# A nanobody against a bacterial SCP2 domain-containing protein

The site on this bacterial SCP2 domain-containing protein posed a problem of mixed chemistry. Its helices and strands placed nonpolar side chains beside carboxylates, amides and a lysine, so a binder had to cover greasy surface without stranding polar groups away from water. All structures and binding effects described here were predicted from modelled interfaces, not measured.

Target sequence: MKLSFLLFVLFLKLSRAARTHTAFKNYIGTVQLRILIKTADNRWGRVFIFDQGRVLSKSGADHPFDAALVWSDPNTAFKVMLAGTDEATFAAAAGGKVKVEGMAYYIQWFNDAVKLIM

Starting nanobody (VHH): QVQLVESGGGLVQAGGSLRLSCAASGSVSSISVVGWYRQAPGKERELVAAINLGSGRTYYADSVKGRFTISRDNAKNTVYLQMNSLKPEDTAVYYCAAKLRGSVLIYWGQGTQVTVSS

This is the structural model for those sequences.
Amino acid sequence: MKLSFLLFVLFLKLSRAARTHTAFKNYIGTVQLRILIKTADNRWGRVFIFDQGRVLSKSGADHPFDAALVWSDPNTAFKVMLAGTDEATFAAAAGGKVKVEGMAYYIQWFNDAVKLIM
Amino acid sequence: QVQLVESGGGLVQAGGSLRLSCAASGSVSSISVVGWYRQAPGKERELVAAINLGSGRTYYADSVKGRFTISRDNAKNTVYLQMNSLKPEDTAVYYCAAKLRGSVLIYWGQGTQVTVSS
Repeated sequence: MKLSFLLFVLFLKLSRAARTHTAFKNYIGTVQLRILIKTADNRWGRVFIFDQGRVLSKSGADHPFDAALVWSDPNTAFKVMLAGTDEATFAAAAGGKVKVEGMAYYIQWFNDAVKLIM
Repeated sequence: QVQLVESGGGLVQAGGSLRLSCAASGSVSSISVVGWYRQAPGKERELVAAINLGSGRTYYADSVKGRFTISRDNAKNTVYLQMNSLKPEDTAVYYCAAKLRGSVLIYWGQGTQVTVSS
């Protein structure tokens, strides 16, 4: 519930920035990427789709992706993403609470994109 | 890619001191957080100390506050853990861990043994 709402709000911010935010528009360019954020049990998630200057998304964990950020549980995902700090991410990652499937560079790219609008 | 090499471990009597070093090489300019973890036999790995290389903020586990100090030398791309007033319960393998900015991947060193005799 909380994670799904946070991911939806994140989508709305990214989609709006793709239309109105000059630095964000320049950063994402014409990239075609699918970034999935989900829980390990596949009960919660959202795929973010970057398609030649547009940002789309779909709820749920069962989607094709180029890279996925996989959280151990939705409460941890919510708390760490809401905090938005490198320290919280470090503690979660080093503790085995979050991992990457697919190309790790694309997760870094996605996080840098998000930082532009925060 | 980042490589981490720990050094400075060894055998020391209770009340003594050791200084651990974590030397980083590779894509070091992107490292955002460096931390020290330890694992004693039969116990879970625990976070001991961490430093955000951007802000300088530090974190210490309660069990080591006032005794251990984490610091950095940016010119040498090295993070230190000064361990004072060592106790037998500090005996563990100490691991350096690092996270790049915007990433959830953790790079780990090989570990260095610290043994504190009574």

Residues are numbered sequentially along each chain. In the starting model, the nanobody's Val33, Tyr37, Ala97, Lys99 and Ile106 surrounded target Phe90, while its CDR3 backbone hydrogen-bonded to target Gln108 and Asn111. Each mutant was built on the current lead and compared with it.

## 1. S30R

S30R, in CDR1, was predicted to strengthen binding. Neither serine nor arginine held a steady contact with the target here, so the contacts left the gain unexplained. Attraction to the site's acidic residues was one possibility. This mutant became the current lead.

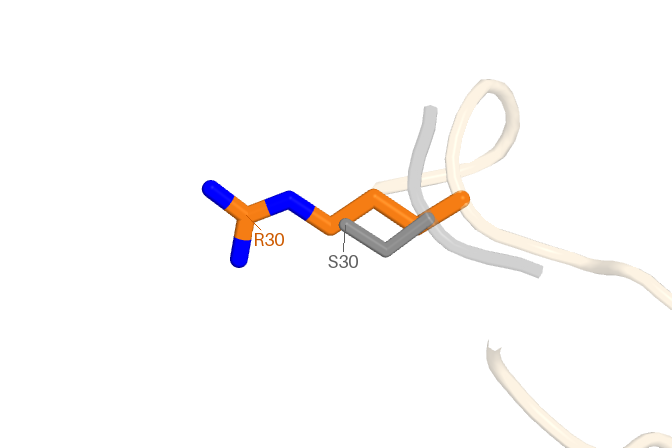
S30R is shown with no target residue near enough to draw; close-ups colour the old side chain gray, the new one orange and target residues blue. The close-ups each come from a single predicted structure, whose polar contacts are dashed; the description keeps to bonds found in a majority of the models.

## 2. L105Y and I106L

With L105Y and I106L in CDR3, the modelled interface deteriorated sharply. Tyr105 lost the leucine's contact with target Ala104, while Leu106 still covered target Phe90, Ala93 and Ala94. Binder Arg30 gained a hydrogen bond to target Gln108, but binder Lys99 stopped packing against target Asp86. Either change could have been responsible, and both were dropped.

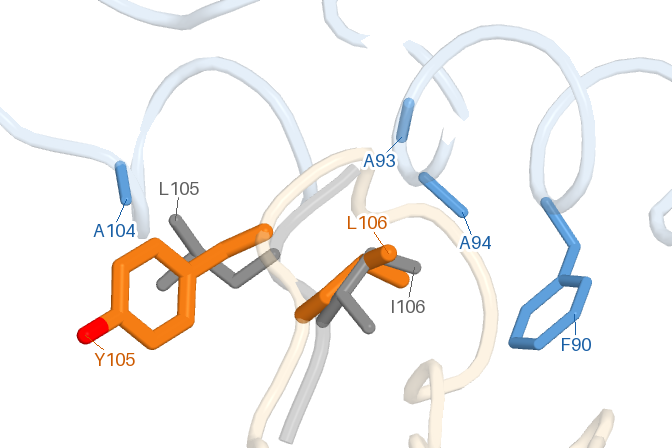
L105Y and I106L are shown with target Phe90, Ala93, Ala94 and Ala104.

## 3. V104I

Predicted affinity decreased with V104I. In the current lead, this CDR3 valine rested on target Leu69. Isoleucine also reached target Thr89, Val98, Lys99 and Val100, but the nanobody's own Lys99 lost its packing on target Asp86. The extra carbon may have nudged the loop out of position. Valine stayed.

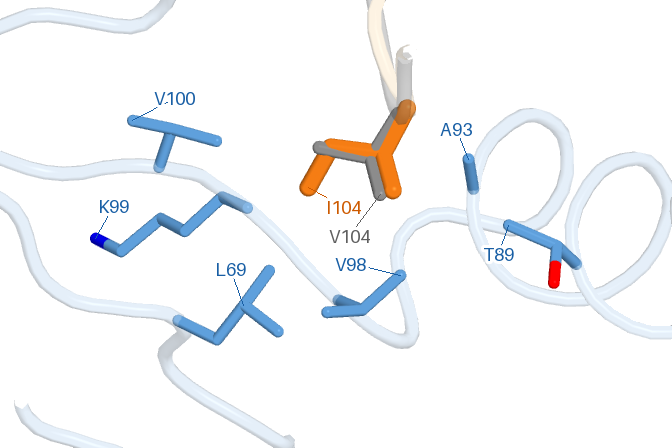
V104I is shown with target Leu69, Thr89, Val98, Lys99 and Val100.

## 4. K99R

K99R was predicted to diminish binding greatly. The CDR3 lysine had lain against target Asp86, Thr89 and Phe90, forming a salt bridge with the aspartate. Arginine preserved the charge, yet the complex could not be modelled reliably. Its broad guanidinium group may have fitted poorly beside the phenyl ring. The change was rejected.

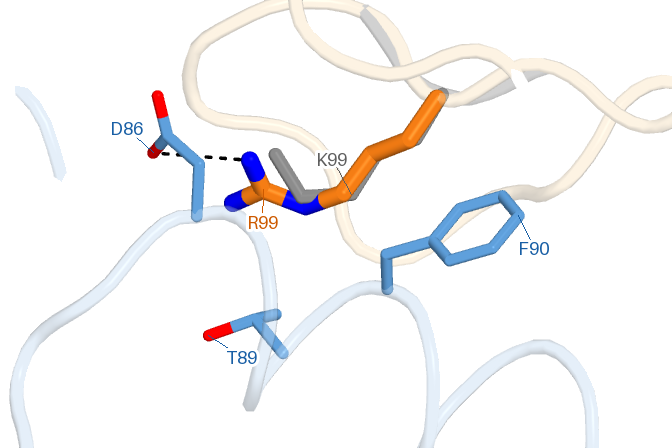
K99R is shown with target Asp86, Thr89 and Phe90.

## 5. S32N and G102N

S32N and G102N left predicted binding essentially unchanged. In CDR1, Asn32 added a hydrogen bond to target Asp86, which serine had simply touched. In CDR3, Asn102 kept the backbone hydrogen bond to target Asn111 and formed others with target Asp112 and Lys115. The cost of shedding water may have offset these bonds, or the changes may have cancelled. Neither was kept.

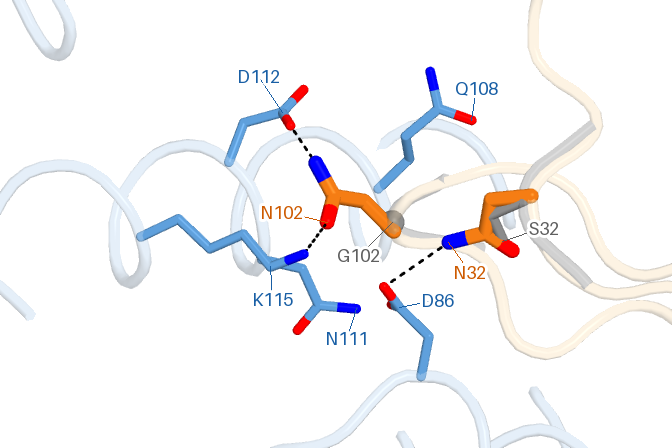
S32N and G102N are shown with target Asp86, Asn111, Asp112 and Lys115.

## 6. V33W

Predicted binding was much weaker with V33W. The CDR1 valine had nestled against target Asp86 and Phe90, whereas tryptophan yielded no dependable bound arrangement. The indole was probably too large for that space, and valine was retained.

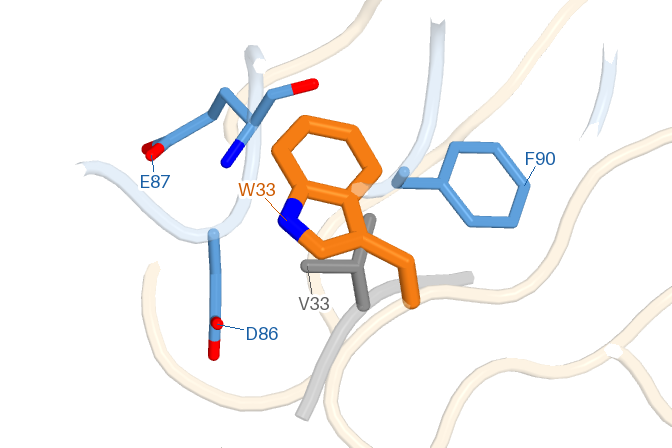
V33W is shown with target Asp86, Glu87 and Phe90.

## 7. V104W

V104W caused a large decrease in predicted affinity. Tryptophan kept valine's contact with target Leu69 and spread onto target Trp71, Thr89, Val98 and Ile107. As with isoleucine, touching more residues brought no benefit, suggesting that this patch suited a compact side chain. The current lead stood.

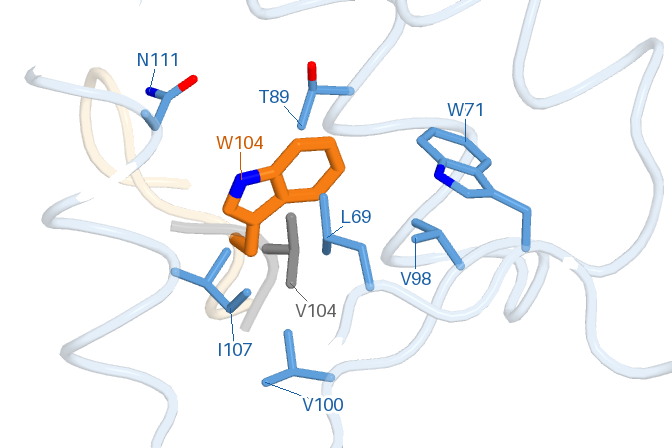
V104W is shown with target Leu69, Trp71, Thr89, Val98 and Ile107.

## 8. K99L and I106V

The modelled interface improved with K99L and I106V. Leu99 gave up the salt bridge but still packed against target Asp86, Thr89 and Phe90. Val106 preserved isoleucine's contacts with target Phe90, Ala93 and Ala94, and binder Arg30 came to rest on target Gln108. Leucine may have avoided the cost of burying a charge beside Phe90, although its effect could not be separated from valine's. Both changes entered the current lead.

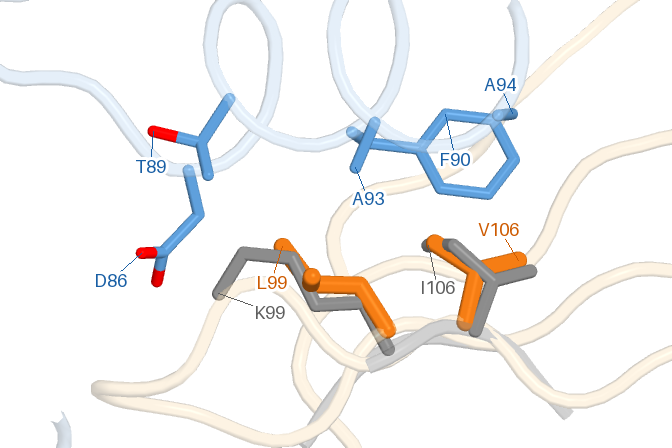
K99L and I106V are shown with target Asp86, Thr89, Phe90, Ala93 and Ala94.

## 9. R30Y and S55W

Together, R30Y and S55W were predicted to weaken binding. In the current lead, Arg30 hydrogen-bonded to target Gln108 and formed a salt bridge with target Asp112, and tyrosine did neither. In CDR2, Ser55 had grazed target Glu87, but tryptophan found no stable partner. Losing arginine's interactions plausibly contributed, despite a new backbone hydrogen bond from binder Arg101 to target Gln108. The pair was discarded.

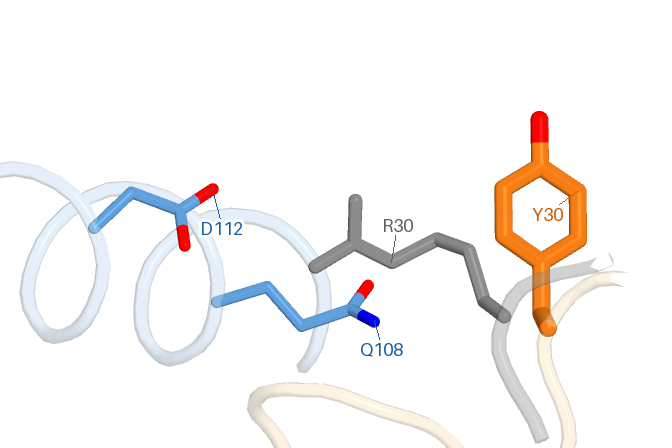
R30Y is shown with target Gln108 and Asp112.

## 10. S32N and V33I

Predicted affinity decreased for S32N with V33I. Asn32 again hydrogen-bonded to target Asp86, and Ile33 added target Glu87 to valine's contacts. However, binder Asn52 no longer packed on target Glu87, nor binder Leu99 on target Asp86. The enlarged CDR1 residues may have crowded their neighbours, and neither was carried forward.

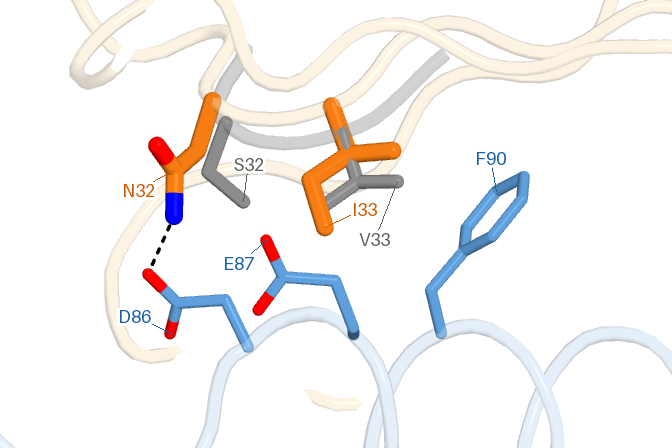
S32N and V33I are shown with target Asp86, Glu87 and Phe90.

## 11. G102W

G102W made the modelled interface deteriorate markedly. The backbone hydrogen bond to target Asn111 survived, and the indole leaned on target Lys115. A bulky, largely nonpolar ring probably suited this polar stretch of helix poorly, screening it from water without supplying new hydrogen bonds. The change was set aside.

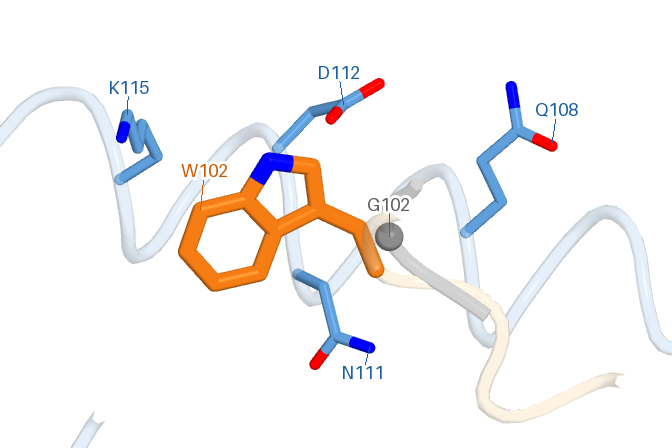
G102W is shown with target Gln108, Asn111, Asp112 and Lys115.

## 12. S55R and L105F

Predicted binding was weaker with S55R and L105F. Arg55 lost serine's faint contact with target Glu87 despite its complementary charge, and Phe105, like tyrosine earlier, lost contact with target Ala104. Binder Arg30 also gave up its salt bridge to target Asp112. Neither new side chain engaged the target steadily, and neither was adopted.

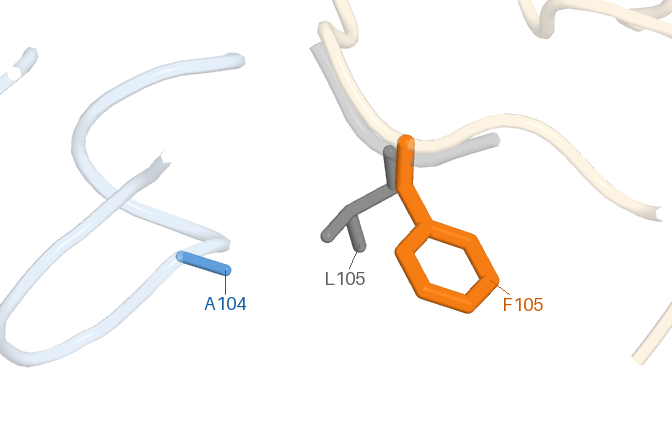
L105F is shown with target Ala104.

## 13. R30S and V33F

R30S with V33F was predicted to weaken binding substantially. Ser30 lost arginine's interactions with target Gln108 and Asp112. Phe33 reached target Glu87 as well as Asp86 and Phe90, and binder Tyr59 gained a hydrogen bond to that glutamate. However, binder Ser32, Asn52 and Val106 lost packing on target Asp86, Glu87 and Ala94, respectively. The ring may have shifted the nanobody, compounding the loss of arginine. The current lead was retained.

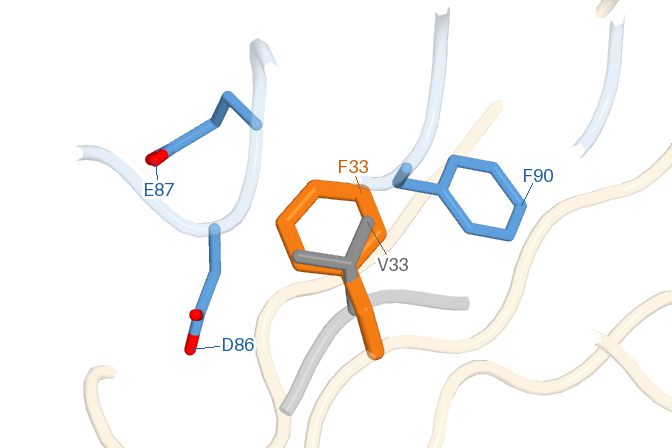
V33F is shown with target Asp86, Glu87 and Phe90.

## 14. G102E and L105Q

Predicted affinity held steady with G102E and L105Q. Glu102 kept the backbone bond to target Asn111, added one to target Gln108 and formed a salt bridge with target Lys115. It also lay near target Asp112, where repulsion may have cancelled the gain. Gln105 touched target Ala104 as leucine had. Neither change was taken up.

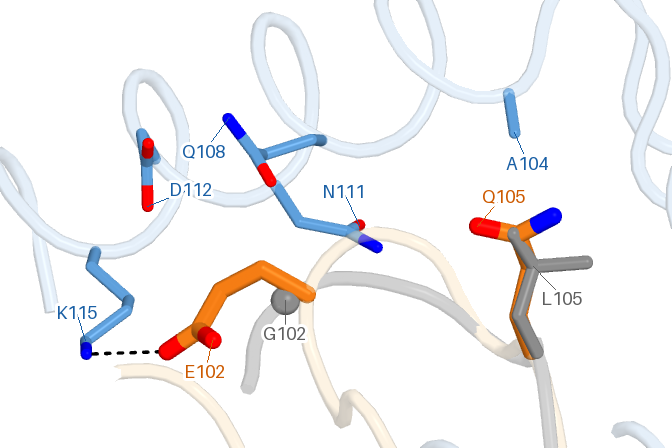
G102E and L105Q are shown with target Ala104, Gln108, Asn111, Asp112 and Lys115.

## 15. R57H

R57H made no appreciable difference to predicted binding. Both side chains merely brushed target Glu87, suggesting that this CDR2 position contributed little. Arginine remained.

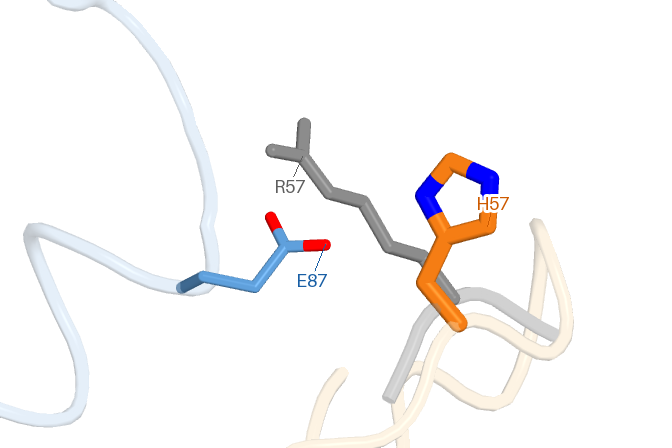
R57H is shown with target Glu87.

## 16. G102S and L105I

G102S with L105I was predicted to boost binding. Ser102 retained the backbone bond to target Asn111, packed on target Gln108 and hydrogen-bonded to target Asp112 and Lys115. Ile105 left target Ala104 and only skimmed target Val100, while binder Arg30 lost its packing on target Gln108 and its salt bridge to target Asp112.

A small hydroxyl, able to donate and accept hydrogen bonds, plausibly suited the neighbouring opposite charges. Asparagine had made similar bonds without a net gain, however, so serine's size or the accompanying changes may have mattered. This mutant became the current lead.

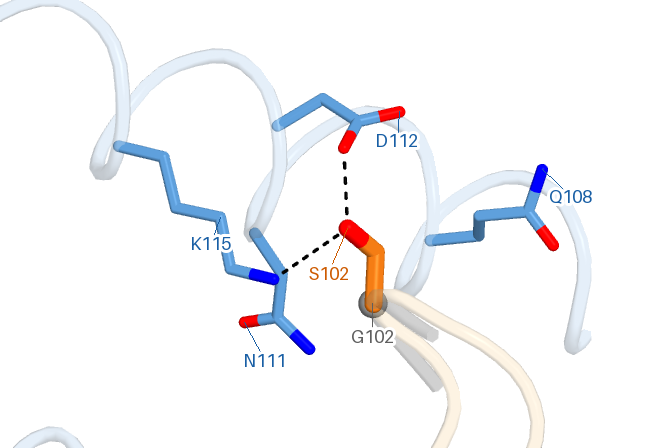
G102S is shown with target Gln108, Asn111, Asp112 and Lys115.

## 17. S32Y and S102G

Predicted affinity decreased steeply with S32Y and S102G. Glycine kept only the backbone bond to target Asn111, forfeiting serine's bonds to target Asp112 and Lys115. Tyr32 still touched target Asp86, but binder Asn52 moved its hydrogen bond from target Glu87 to Asp86, and binder Leu99 left target Thr89. Lost polar bonds and a shifted interface could both have contributed. The pair was rejected.

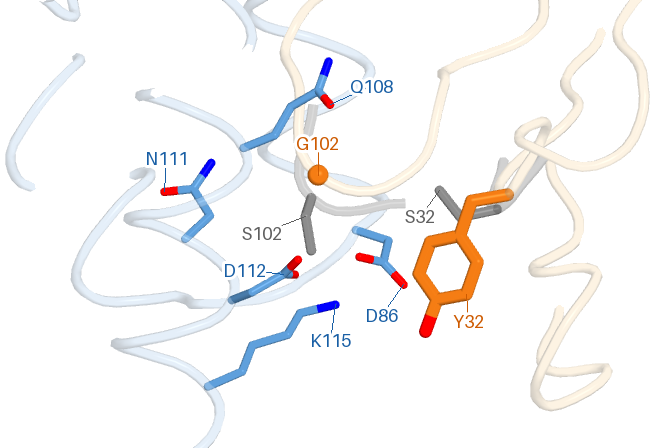
S32Y and S102G are shown with target Asp86, Gln108, Asn111, Asp112 and Lys115.

## 18. V33L and L99R

V33L and L99R were predicted to diminish binding severely. The old residues had both rested on target Asp86 and Phe90, and the mutant gave no trustworthy model of the complex. Arginine at 99 had done this alone earlier, so leucine's share was uncertain. Neither was kept.

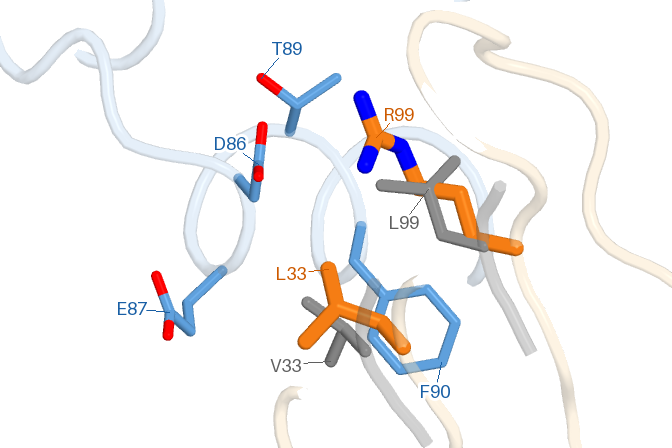
V33L and L99R are shown with target Asp86, Glu87, Thr89 and Phe90.

## 19. S103R

With S103R, the modelled interface deteriorated. This CDR3 serine had only glanced target Thr89. Arginine packed against target Gln108 and hydrogen-bonded to it, and binder Arg30 regained its packing there. These added contacts did not account for the decline, and serine stayed.

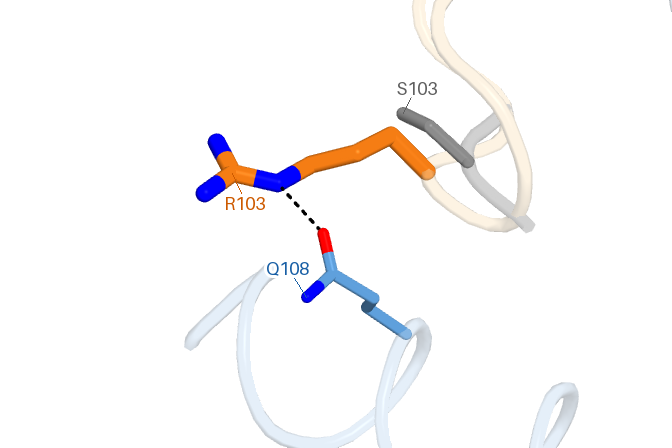
S103R is shown with target Gln108.

## What the predictions favored

Mutant 16 was the best design overall, carrying S30R, K99L, G102S, L105I and I106V. Its predicted binding was much stronger than the starting nanobody's, and its interface was modelled with confidence.

Final sequence: QVQLVESGGGLVQAGGSLRLSCAASGSVSRISVVGWYRQAPGKERELVAAINLGSGRTYYADSVKGRFTISRDNAKNTVYLQMNSLKPEDTAVYYCAALLRSSVIVYWGQGTQVTVSS

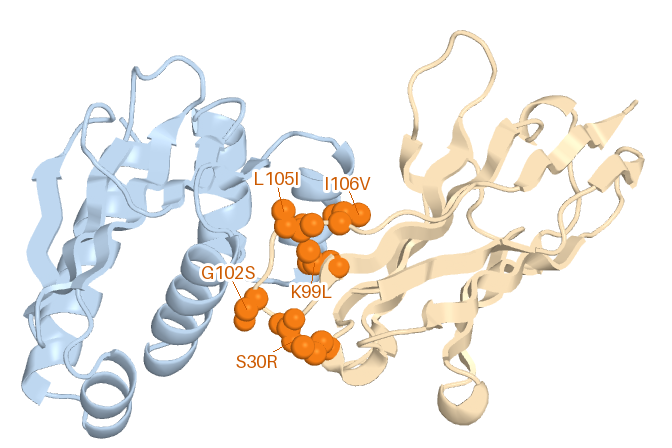
The final complex is shown with the target pale blue, the nanobody pale orange and side chains that differ from the start as orange spheres.

The predictions favored compact nonpolar side chains around target Phe90. Binder Val33, Leu99 and Val106 covered it together with Tyr37, Ala50 and Ala97, while binder Trp108 met target Ala94 and binder Val104 met target Leu69. Leucine at 99 and valine at 106 were supported only as a pair.

At the polar margins, the models favored hydrogen-bonding partners: binder Arg30 for target Gln108, binder Asn52 for target Glu87, and a small hydroxyl at binder position 102 for target Asp112 and Lys115, with its backbone bonded to target Asn111. That serine's benefit was seen only alongside isoleucine at 105.

On the binder, the predictions argued against enlarging Val33 or Val104, against arginine at 99 or 103, and against tryptophan at 102. Mutants with aromatic rings at 30, 32, 55 or 105 also fared poorly, though always with a second change. Overall, the models favored a close fit with small side chains over extra contacts bought with bulk.